The target is a DUF2283 domain-containing protein from a marine sediment metagenome. The site lies mostly on its strands, with some adjoining loop residues, and the binder is an antibody Fv.

Target sequence: MKISYDTLAKAVYIELEKTRVAKTKEFAPEVFLDFDYKGELIGVELLNPGTLYLRKIAKTFHKPELARVHPRVIAEKAYV

Starting Fv: VH: QVQLVQSGAEVKKPGASVKLSCKASGYTFTDYYIHWVRQAPGQSLEWLGWIDTESGDTQYSQKFQDRVTITRDTSARTSYMELSSLRSGDTAVYFCARTHKHFKIGPLAYWGKGTLVTVSS VL: DIQMTQSPDSLAVSLGERATINCKSSQSLLNSDIRRNLLAWYQQKPGQPPKVLIYWASSLQSGVPDRFSASGSGTDFTLTISSLQAADVAVYYCHQSYSSSWTFGQGTKVEIK

Predicted complex (target, then binder):
């Protein structure tokens, strides 16, 4: 799991897999999910990263590593 | 801090080639595409292409694809753009800029200062 | 390539008055996966690289004053400066990132009348 952030875009990307994105879905306002061709969740994009959707996504898509990502740390890095 | 530092001005004759550099610092180089965009004096912006700095894959503008080559050196955190068969219409400021490979927001928010290339006989 | 046509080519506006710039694309810029138009607006002052103002047709970039706003969908887009200030004298470009080959409008020069 790799976390990228961009302070000017105020965006965070959590890369779960390096596979090719086949489909993107908006899970919630400013929360985007990337899926591979098999329908597996491979990435999460958060705009204005102060949202708490990561735990819901982790449970919904069986990705427990997302539940360990600290939302405050992501928000602080996105604004530095 | 994020910086894109571009090479110095170039003066070239028609028919020559030019190779410009864009050195990145302050971020993870392989997470971003590097784009090259030019602007002739008094004219609009023209996108030349991008490179995936991790894979080396490129996408070029159809107008320039026969004359432009974009490369990178990952260890040097530097992208290069080479334009061949130069003519006077290639006189322009050449910018590099970055976009994140995965973000759905795609604007070119970080730019280098640009490099002037003058093509004169 | 997607053609991007701006109007007018130049615009003179009195300080404090409204400036309106239009951009038309030759095809829809709506990305159905994310339900956003992949259209951005840039400001460029002499000797500087462009600065992003608007992304997704209507979203204000962080740090941009709220006198800037934008609207539109599909092929027709508008940038508005509600009360022109001296600092807003610049050339404005629309830009599409919808296709694999990115294009800019020809630019609109905004001046003080």
């Amino acid at each position: 799991m790799k976390i990228s952030y961009d302070t000017l875009a105020k965006a965070v990307y959590i890369e779960l897999e390096k596979t090719r994105v086949a489909k993107t879905k908006e899970f919630a306002p400013e929360v985007f999910l990337d899926f591979d061709y098999k329908g597996e969740l491979i990435g999460v994009e958060l705009l204005n990263p102060g949202t708490l959707y990561l735990r819901k996504i982790a449970k919904t898509f069986h990705k427990p590593e997302l539940a360990r990502v600290h939302p405050r740390v992501i928000a602080e890095k996105a604004y530095v | 801090q994020v910086q894109l530092v571009q090479s110095g001005a170039e003066v070239k004759k028609p028919g020559a080639s030019v190779k410009l550099s864009c050195k990145a610092s302050g971020y993870t180089f392989t997470d971003y595409y590097i784009h090259w965009v030019r602007q002739a004096p008094g004219q609009s912006l023209e996108w030349l292409g991008w490179i995936d700095t991790e894979s080396g894959d490129t996408q070029y503008s159809q107008k320039f694809q026969d004359r432009v080559t974009i490369t990178r050196d990952t260890s040097a955190r530097t992208s290069y753009m080479e334009l061949s068969s130069l003519r006077s219409g290639d006189t322009a400021v050449y910018f590099c800029a970055r976009t994140h490979k995965h973000f759905k927001i795609g604007p070119l928010a970080y730019w280098g200062k640009g490099t002037l290339v003058t093509v004169s006989s | 390539d997607i053609q991007m046509t701006q109007s007018p080519d130049s615009l003179a506006v009195s300080l404090g008055e409204r400036a309106t710039i239009n951009c038309k694309s030759s095809q829809s810029l709506l990305n159905s996966d994310i339900r956003r138009n992949l259209l951005a607006w840039y400001q460029q002052k002499p000797g500087q690289p462009p600065k992003v103002l608007i992304y997704w047709a209507s979203s204000l970039q962080s740090g941009v004053p709220d006198r800037f706003s934008a609207s539109g969908s599909g092929t027709d887009f508008t940038l508005t400066i509600s009360s022109l200030q001296a600092a807003d004298v610049a050339v404005y470009y629309c830009h599409q990132s919808y296709s694999s080959s990115w294009t800019f409008g020809q630019g609109t020069k905004v001046e003080i009348k």

Antibody residues carry H: or L: for the heavy or light chain and are numbered sequentially along each; target residues have no prefix. All structures and binding effects here are computed and would need confirming by experiment.

We begin with H:Pro107Tyr + L:Leu60Arg + L:Ser100Asn, in CDR-H3, CDR-L2 and CDR-L3, where none of the old residues has a steady target contact. Together they produce a predicted gain in binding, and this becomes the working design. The tyrosine grazes Ala9 and the other two stay out of contact, so the interface explains little and no single replacement can take the credit.

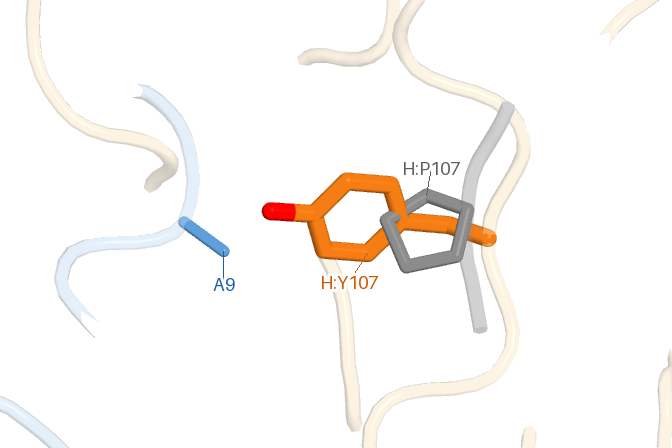
H:Pro107Tyr beside Ala9, with the old side chain gray, the new one orange and the target blue. These views use one predicted model apiece and draw its polar contacts as dashes; some don't hold up in repeat predictions, and the text doesn't count them.

Next is H:Tyr32Leu, at a CDR-H1 tyrosine that hydrogen-bonds to Asp6. The prediction is a probable impairment, so the tyrosine stays. Leucine has no hydroxyl to offer and loses touch with the target. H:Tyr110 picks up a hydrogen bond to Asp6, apparently not enough to compensate, and H:Lys104 slips off Phe32.

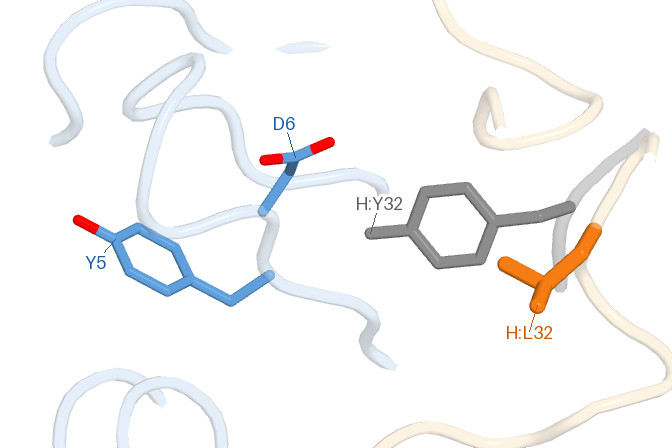
H:Tyr32Leu with Tyr5 and Asp6.

H:Phe103Leu changes a CDR-H3 ring that lies against Asp6, Ala9, Ala11, Val12, Tyr13 and Glu45. It likely makes a tighter binder and is carried forward. Leucine keeps only Asp6, Ala11 and Glu45. Touching more is evidently not always better; perhaps the smaller side chain sits more easily between the two carboxylates.

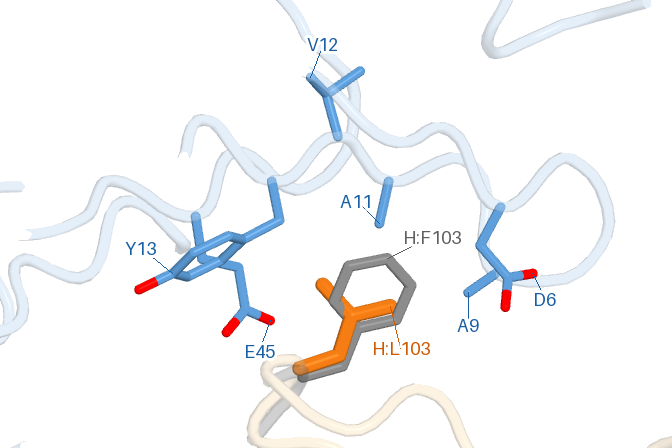
H:Phe103Leu among Asp6, Ala9, Ala11, Val12, Tyr13 and Glu45.

H:Ala109Leu enlarges a CDR-H3 residue resting on Leu8. Modelling places it far below the working design, and alanine stays. The variant has no reliable pose to inspect, but I suspect the extra bulk is hard to fit against this target loop.

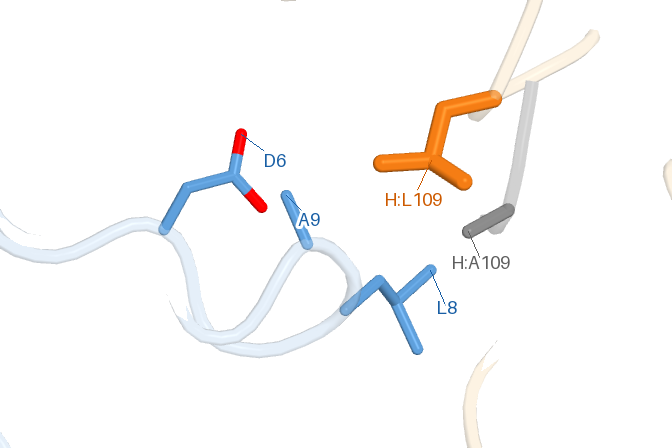
H:Ala109Leu near Asp6, Leu8 and Ala9.

L:Arg35Ser removes a CDR-L1 arginine that paired with Glu26 at the start but now only brushes it. The predicted result is no net change in binding, and we keep arginine. Serine makes no lasting contact, which suggests the arginine contributes little by this stage.

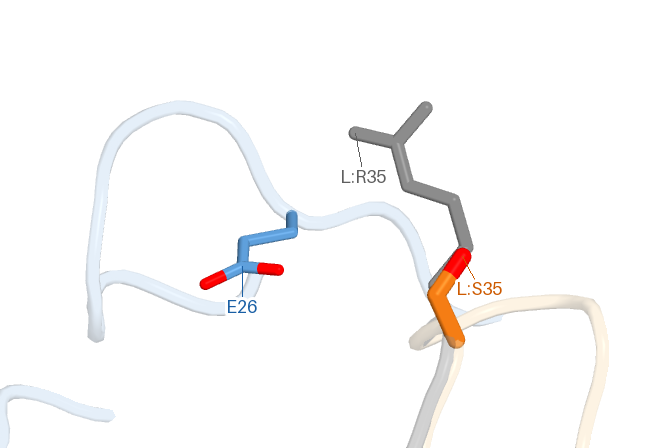
L:Arg35Ser beside Glu26.

H:His102Leu + H:Lys104Tyr + L:Trp56Phe alters three interface residues. In CDR-H3, the histidine lies on Tyr13 and hydrogen-bonds to Glu15, while the lysine rests against Thr24, Phe32 and Glu45, forms salt bridges with Asp34 and Glu45, and makes a backbone hydrogen bond to Glu45. The CDR-L2 tryptophan covers Phe32 and Leu47. The prediction is a severe impairment, with no trustworthy pose, and the set is dropped. Losing the lysine's charge between two acids is a plausible cause, though the three effects cannot be separated here.

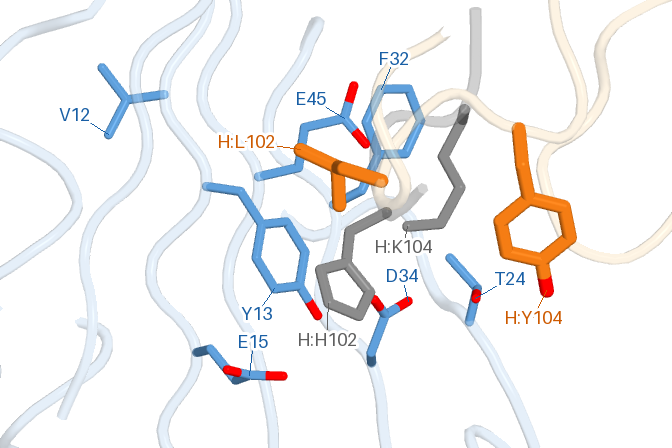
H:Lys104Tyr and H:His102Leu laid onto the earlier pose, with Tyr13, Glu15, Thr24, Phe32, Asp34 and Glu45.

H:Asp57Glu lengthens a CDR-H2 acid that has no regular partner on the target. Predicted binding is neither tighter nor looser, so aspartate stays. Glutamate does reach Arg20 for a salt bridge, but such a pair may barely repay the cost of shedding water and ordering two flexible side chains.

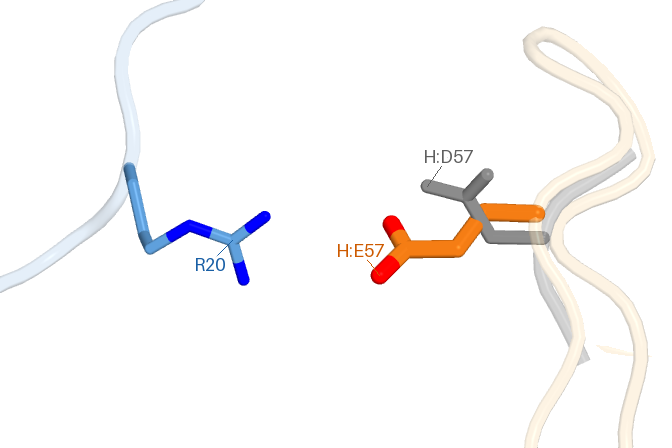
H:Asp57Glu with Arg20.

H:Asp31His replaces the CDR-H1 aspartate that forms a salt bridge with Lys2. The calculation ranks it far below the working design, and it is set aside. No convincing pose emerges; presumably the lysine needs a negative partner, which histidine cannot supply.

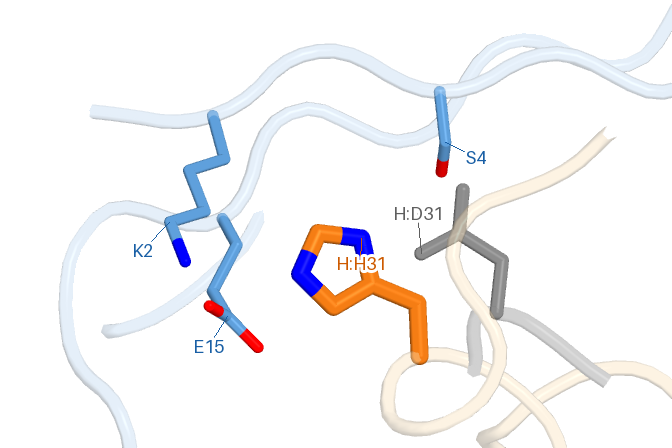
H:Asp31His near Lys2, Ser4 and Glu15.

L:Asp33Lys reverses the charge of a CDR-L1 residue that sits against Thr24. It produces a large predicted loss in binding and is not kept. The pose is too uncertain to read, but Thr24 is flanked in sequence by Lys23 and Lys25, so a long cation may be unwelcome.

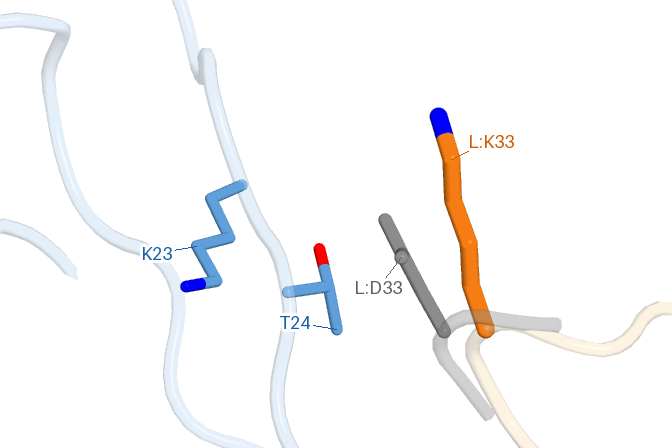
L:Asp33Lys near Lys23 and Thr24.

In H:Thr53Pro + H:His102Lys + L:Tyr98Leu, only the histidine starts out touching the target, at Tyr13 and Glu15; the others are in CDR-H2 and CDR-L3. This is a probable wash in the model, and the working design stands. Lysine still lies along Tyr13 and now forms a salt bridge with Glu15, while the other two remain out of contact. It seems able to do both of histidine's jobs, although its companions could mask a gain or loss.

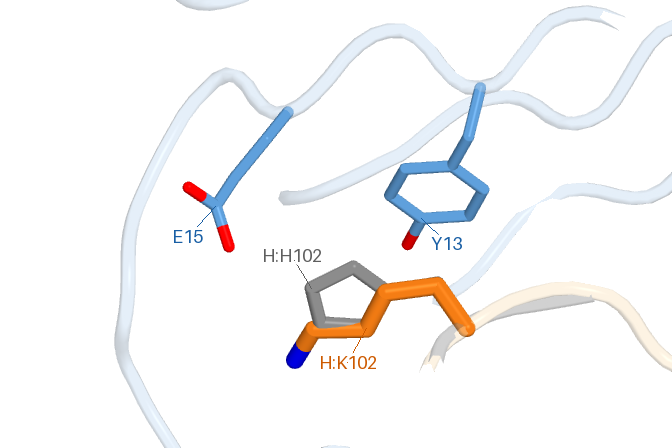
H:His102Lys with Tyr13 and Glu15.

L:Ile34Pro changes the CDR-L1 residue nestled against Thr24 and Phe32. It likely makes a much looser binder, so isoleucine stays. Proline keeps both contacts, but H:Lys104 loses its packing on Phe32 and its salt bridge with Glu45, despite some new packing elsewhere. The constrained backbone may unsettle the patch these two binder residues share.

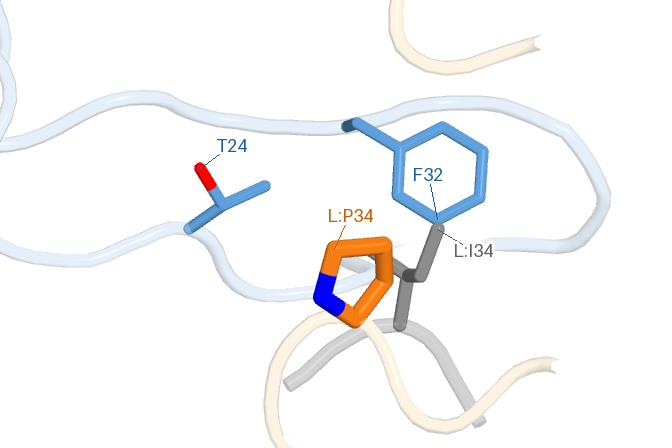
L:Ile34Pro against Thr24 and Phe32.

L:Asp33Arg returns to the aspartate on Thr24. Its predicted binding falls far below that of the working design, again without a dependable pose, and aspartate is retained. Lysine and arginine now agree, though they cannot tell us whether charge or length is the trouble.

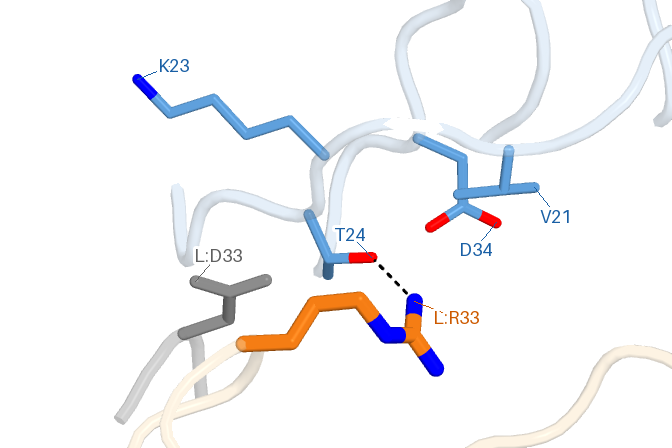
L:Asp33Arg near Val21, Lys23, Thr24 and Asp34.

H:Arg98His + H:His102Thr + H:Ala109Trp all fall in CDR-H3. The arginine forms a salt bridge with Asp6, the histidine meets Tyr13 and Glu15, and the alanine touches Leu8. The combination produces a large predicted loss, with no credible pose, and is discarded. A lost charge, a shorter reach toward Glu15 and crowding at Leu8 could each contribute.

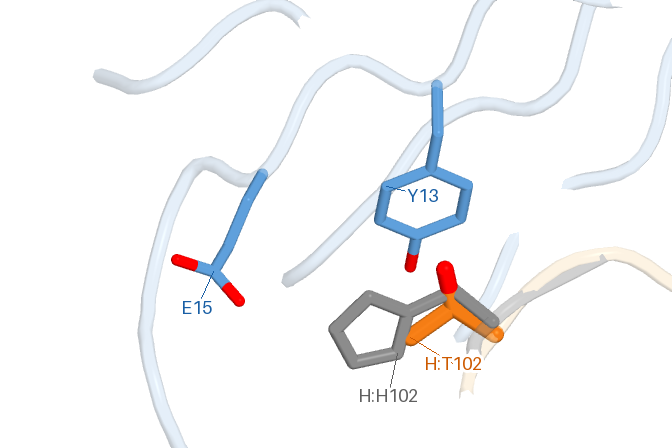
H:His102Thr with Tyr13 and Glu15.

H:Thr53Pro + H:Lys101Arg + H:Leu103Phe changes two residues without steady contacts, along with the leucine on Asp6, Ala11 and Glu45. The prediction is a major impairment, and none is kept. Phenylalanine regains Val12 and Tyr13, the other two still make no contact, and L:Asp33 leaves Thr24. This fits the earlier preference for leucine, but the ring need not account for the whole drop.

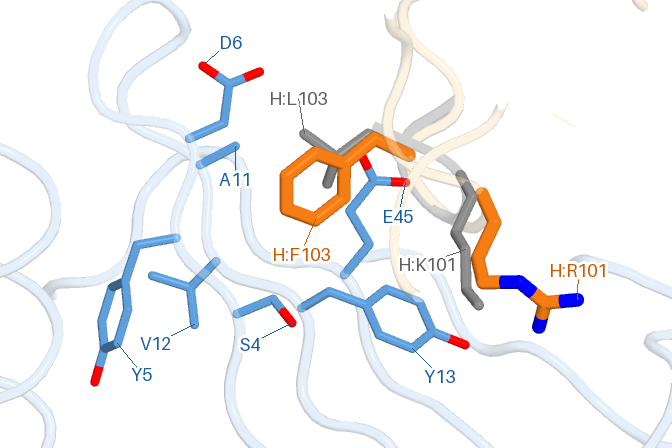
H:Leu103Phe and H:Lys101Arg, with target residues including Asp6, Ala11, Val12, Tyr13 and Glu45.

H:Ile105Arg replaces a CDR-H3 residue that only skims Ala9 and Leu47. It likely makes a tighter binder and joins the working design. Arginine hydrogen-bonds to the backbone of Ala9 and forms a salt bridge with Glu45, while H:Lys104 gives up its packing on that glutamate but keeps the bridge. Trading marginal hydrophobic contact for two polar links probably explains the gain.

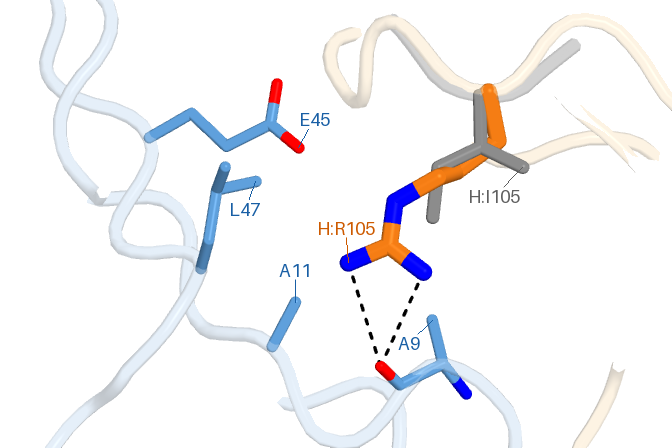
H:Ile105Arg with Ala9, Ala11, Glu45 and Leu47.

H:Lys101Arg now comes alone, at a CDR-H3 position with no steady target contact. The model places it below the working design, so lysine stays. Arginine makes no contact either, but H:His100 comes off Tyr13 and H:Arg105 adds packing on Ala9. Any effect is presumably indirect, through the shape of the loop.

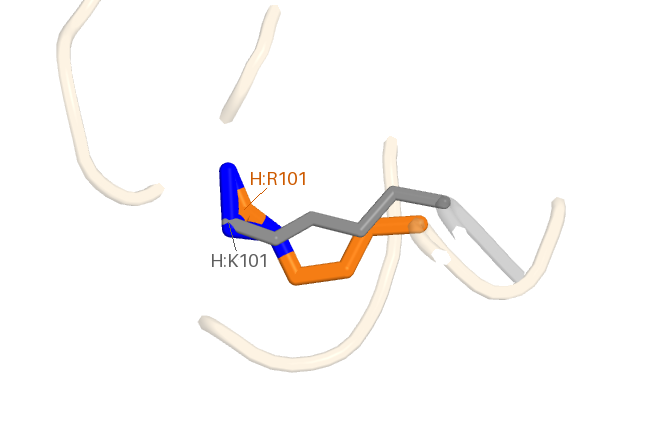
H:Lys101Arg, with no target residue close enough to draw.

H:His102Leu, also alone, changes the histidine on Tyr13 and Glu15. It produces a predicted loss in binding and is not adopted. Leucine keeps Tyr13 but cannot hydrogen-bond to Glu15, and H:His100 again loses Tyr13. Since lysine seemed tolerated, the missing polar partner for Glu15 is the likely problem.

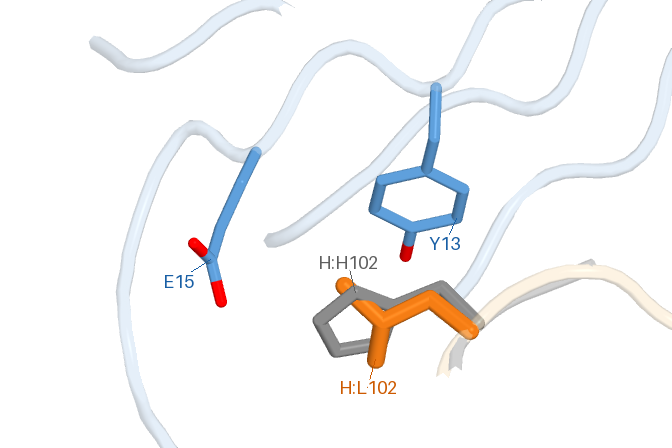
H:His102Leu with Tyr13 and Glu15.

H:Ala109Leu revisits the alanine on Leu8, now with H:Arg105 present. It is a probable impairment in the model, milder than before, and alanine stays. This time there is a pose: leucine touches Leu8 and Ala9, but H:Arg105 loses its salt bridge with Glu45, H:Leu103 leaves Asp6 and L:Asp33 leaves Thr24. The added bulk seems to push more useful contacts out of register.

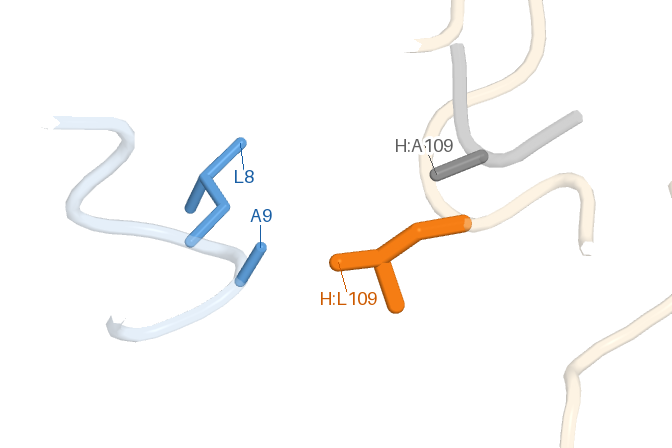
H:Ala109Leu against Leu8 and Ala9.

The best design overall carries H:Phe103Leu + H:Ile105Arg + H:Pro107Tyr + L:Leu60Arg + L:Ser100Asn. It is predicted to bind far better than the starting Fv, with a confidently modelled interface.

Final Fv: VH: QVQLVQSGAEVKKPGASVKLSCKASGYTFTDYYIHWVRQAPGQSLEWLGWIDTESGDTQYSQKFQDRVTITRDTSARTSYMELSSLRSGDTAVYFCARTHKHLKRGYLAYWGKGTLVTVSS VL: DIQMTQSPDSLAVSLGERATINCKSSQSLLNSDIRRNLLAWYQQKPGQPPKVLIYWASSRQSGVPDRFSASGSGTDFTLTISSLQAADVAVYYCHQSYSNSWTFGQGTKVEIK

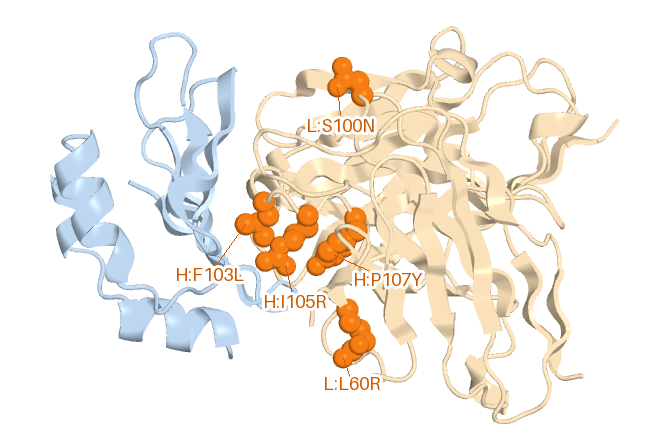
The final complex, with the target pale blue, the binder pale orange and the side chains that differ from the start as orange spheres.

For this target, the predictions favor a CDR-H3 that answers the site's acids: lysine at H:104 for Asp34 and Glu45, arginine at H:105 for Glu45 and the Ala9 backbone, and a hydrogen-bond donor such as histidine at H:102 to reach Glu15 while lying on Tyr13. Size matters too, with leucine preferred to phenylalanine at H:103 and a small alanine at H:109 against Leu8. In CDR-H1 they favor an acid at H:31 for Lys2 and tyrosine at H:32 for Asp6. On the light chain, L:Asp33 and L:Ile34 cover Thr24, and the isoleucine shares Phe32 with L:Trp56. That tryptophan and H:Lys104 were never varied alone, and the salt bridges from H:Glu54 to Lys18 and L:Arg36 to Glu26 persist untested.

The predictions argue against long cations at L:33, proline at L:34, bulk at H:109, arginine at H:101, and stripping the polar groups that meet Lys2, Asp6 and Glu15. An extra contact is not enough by itself, and seems to help only when the central ones stay in place.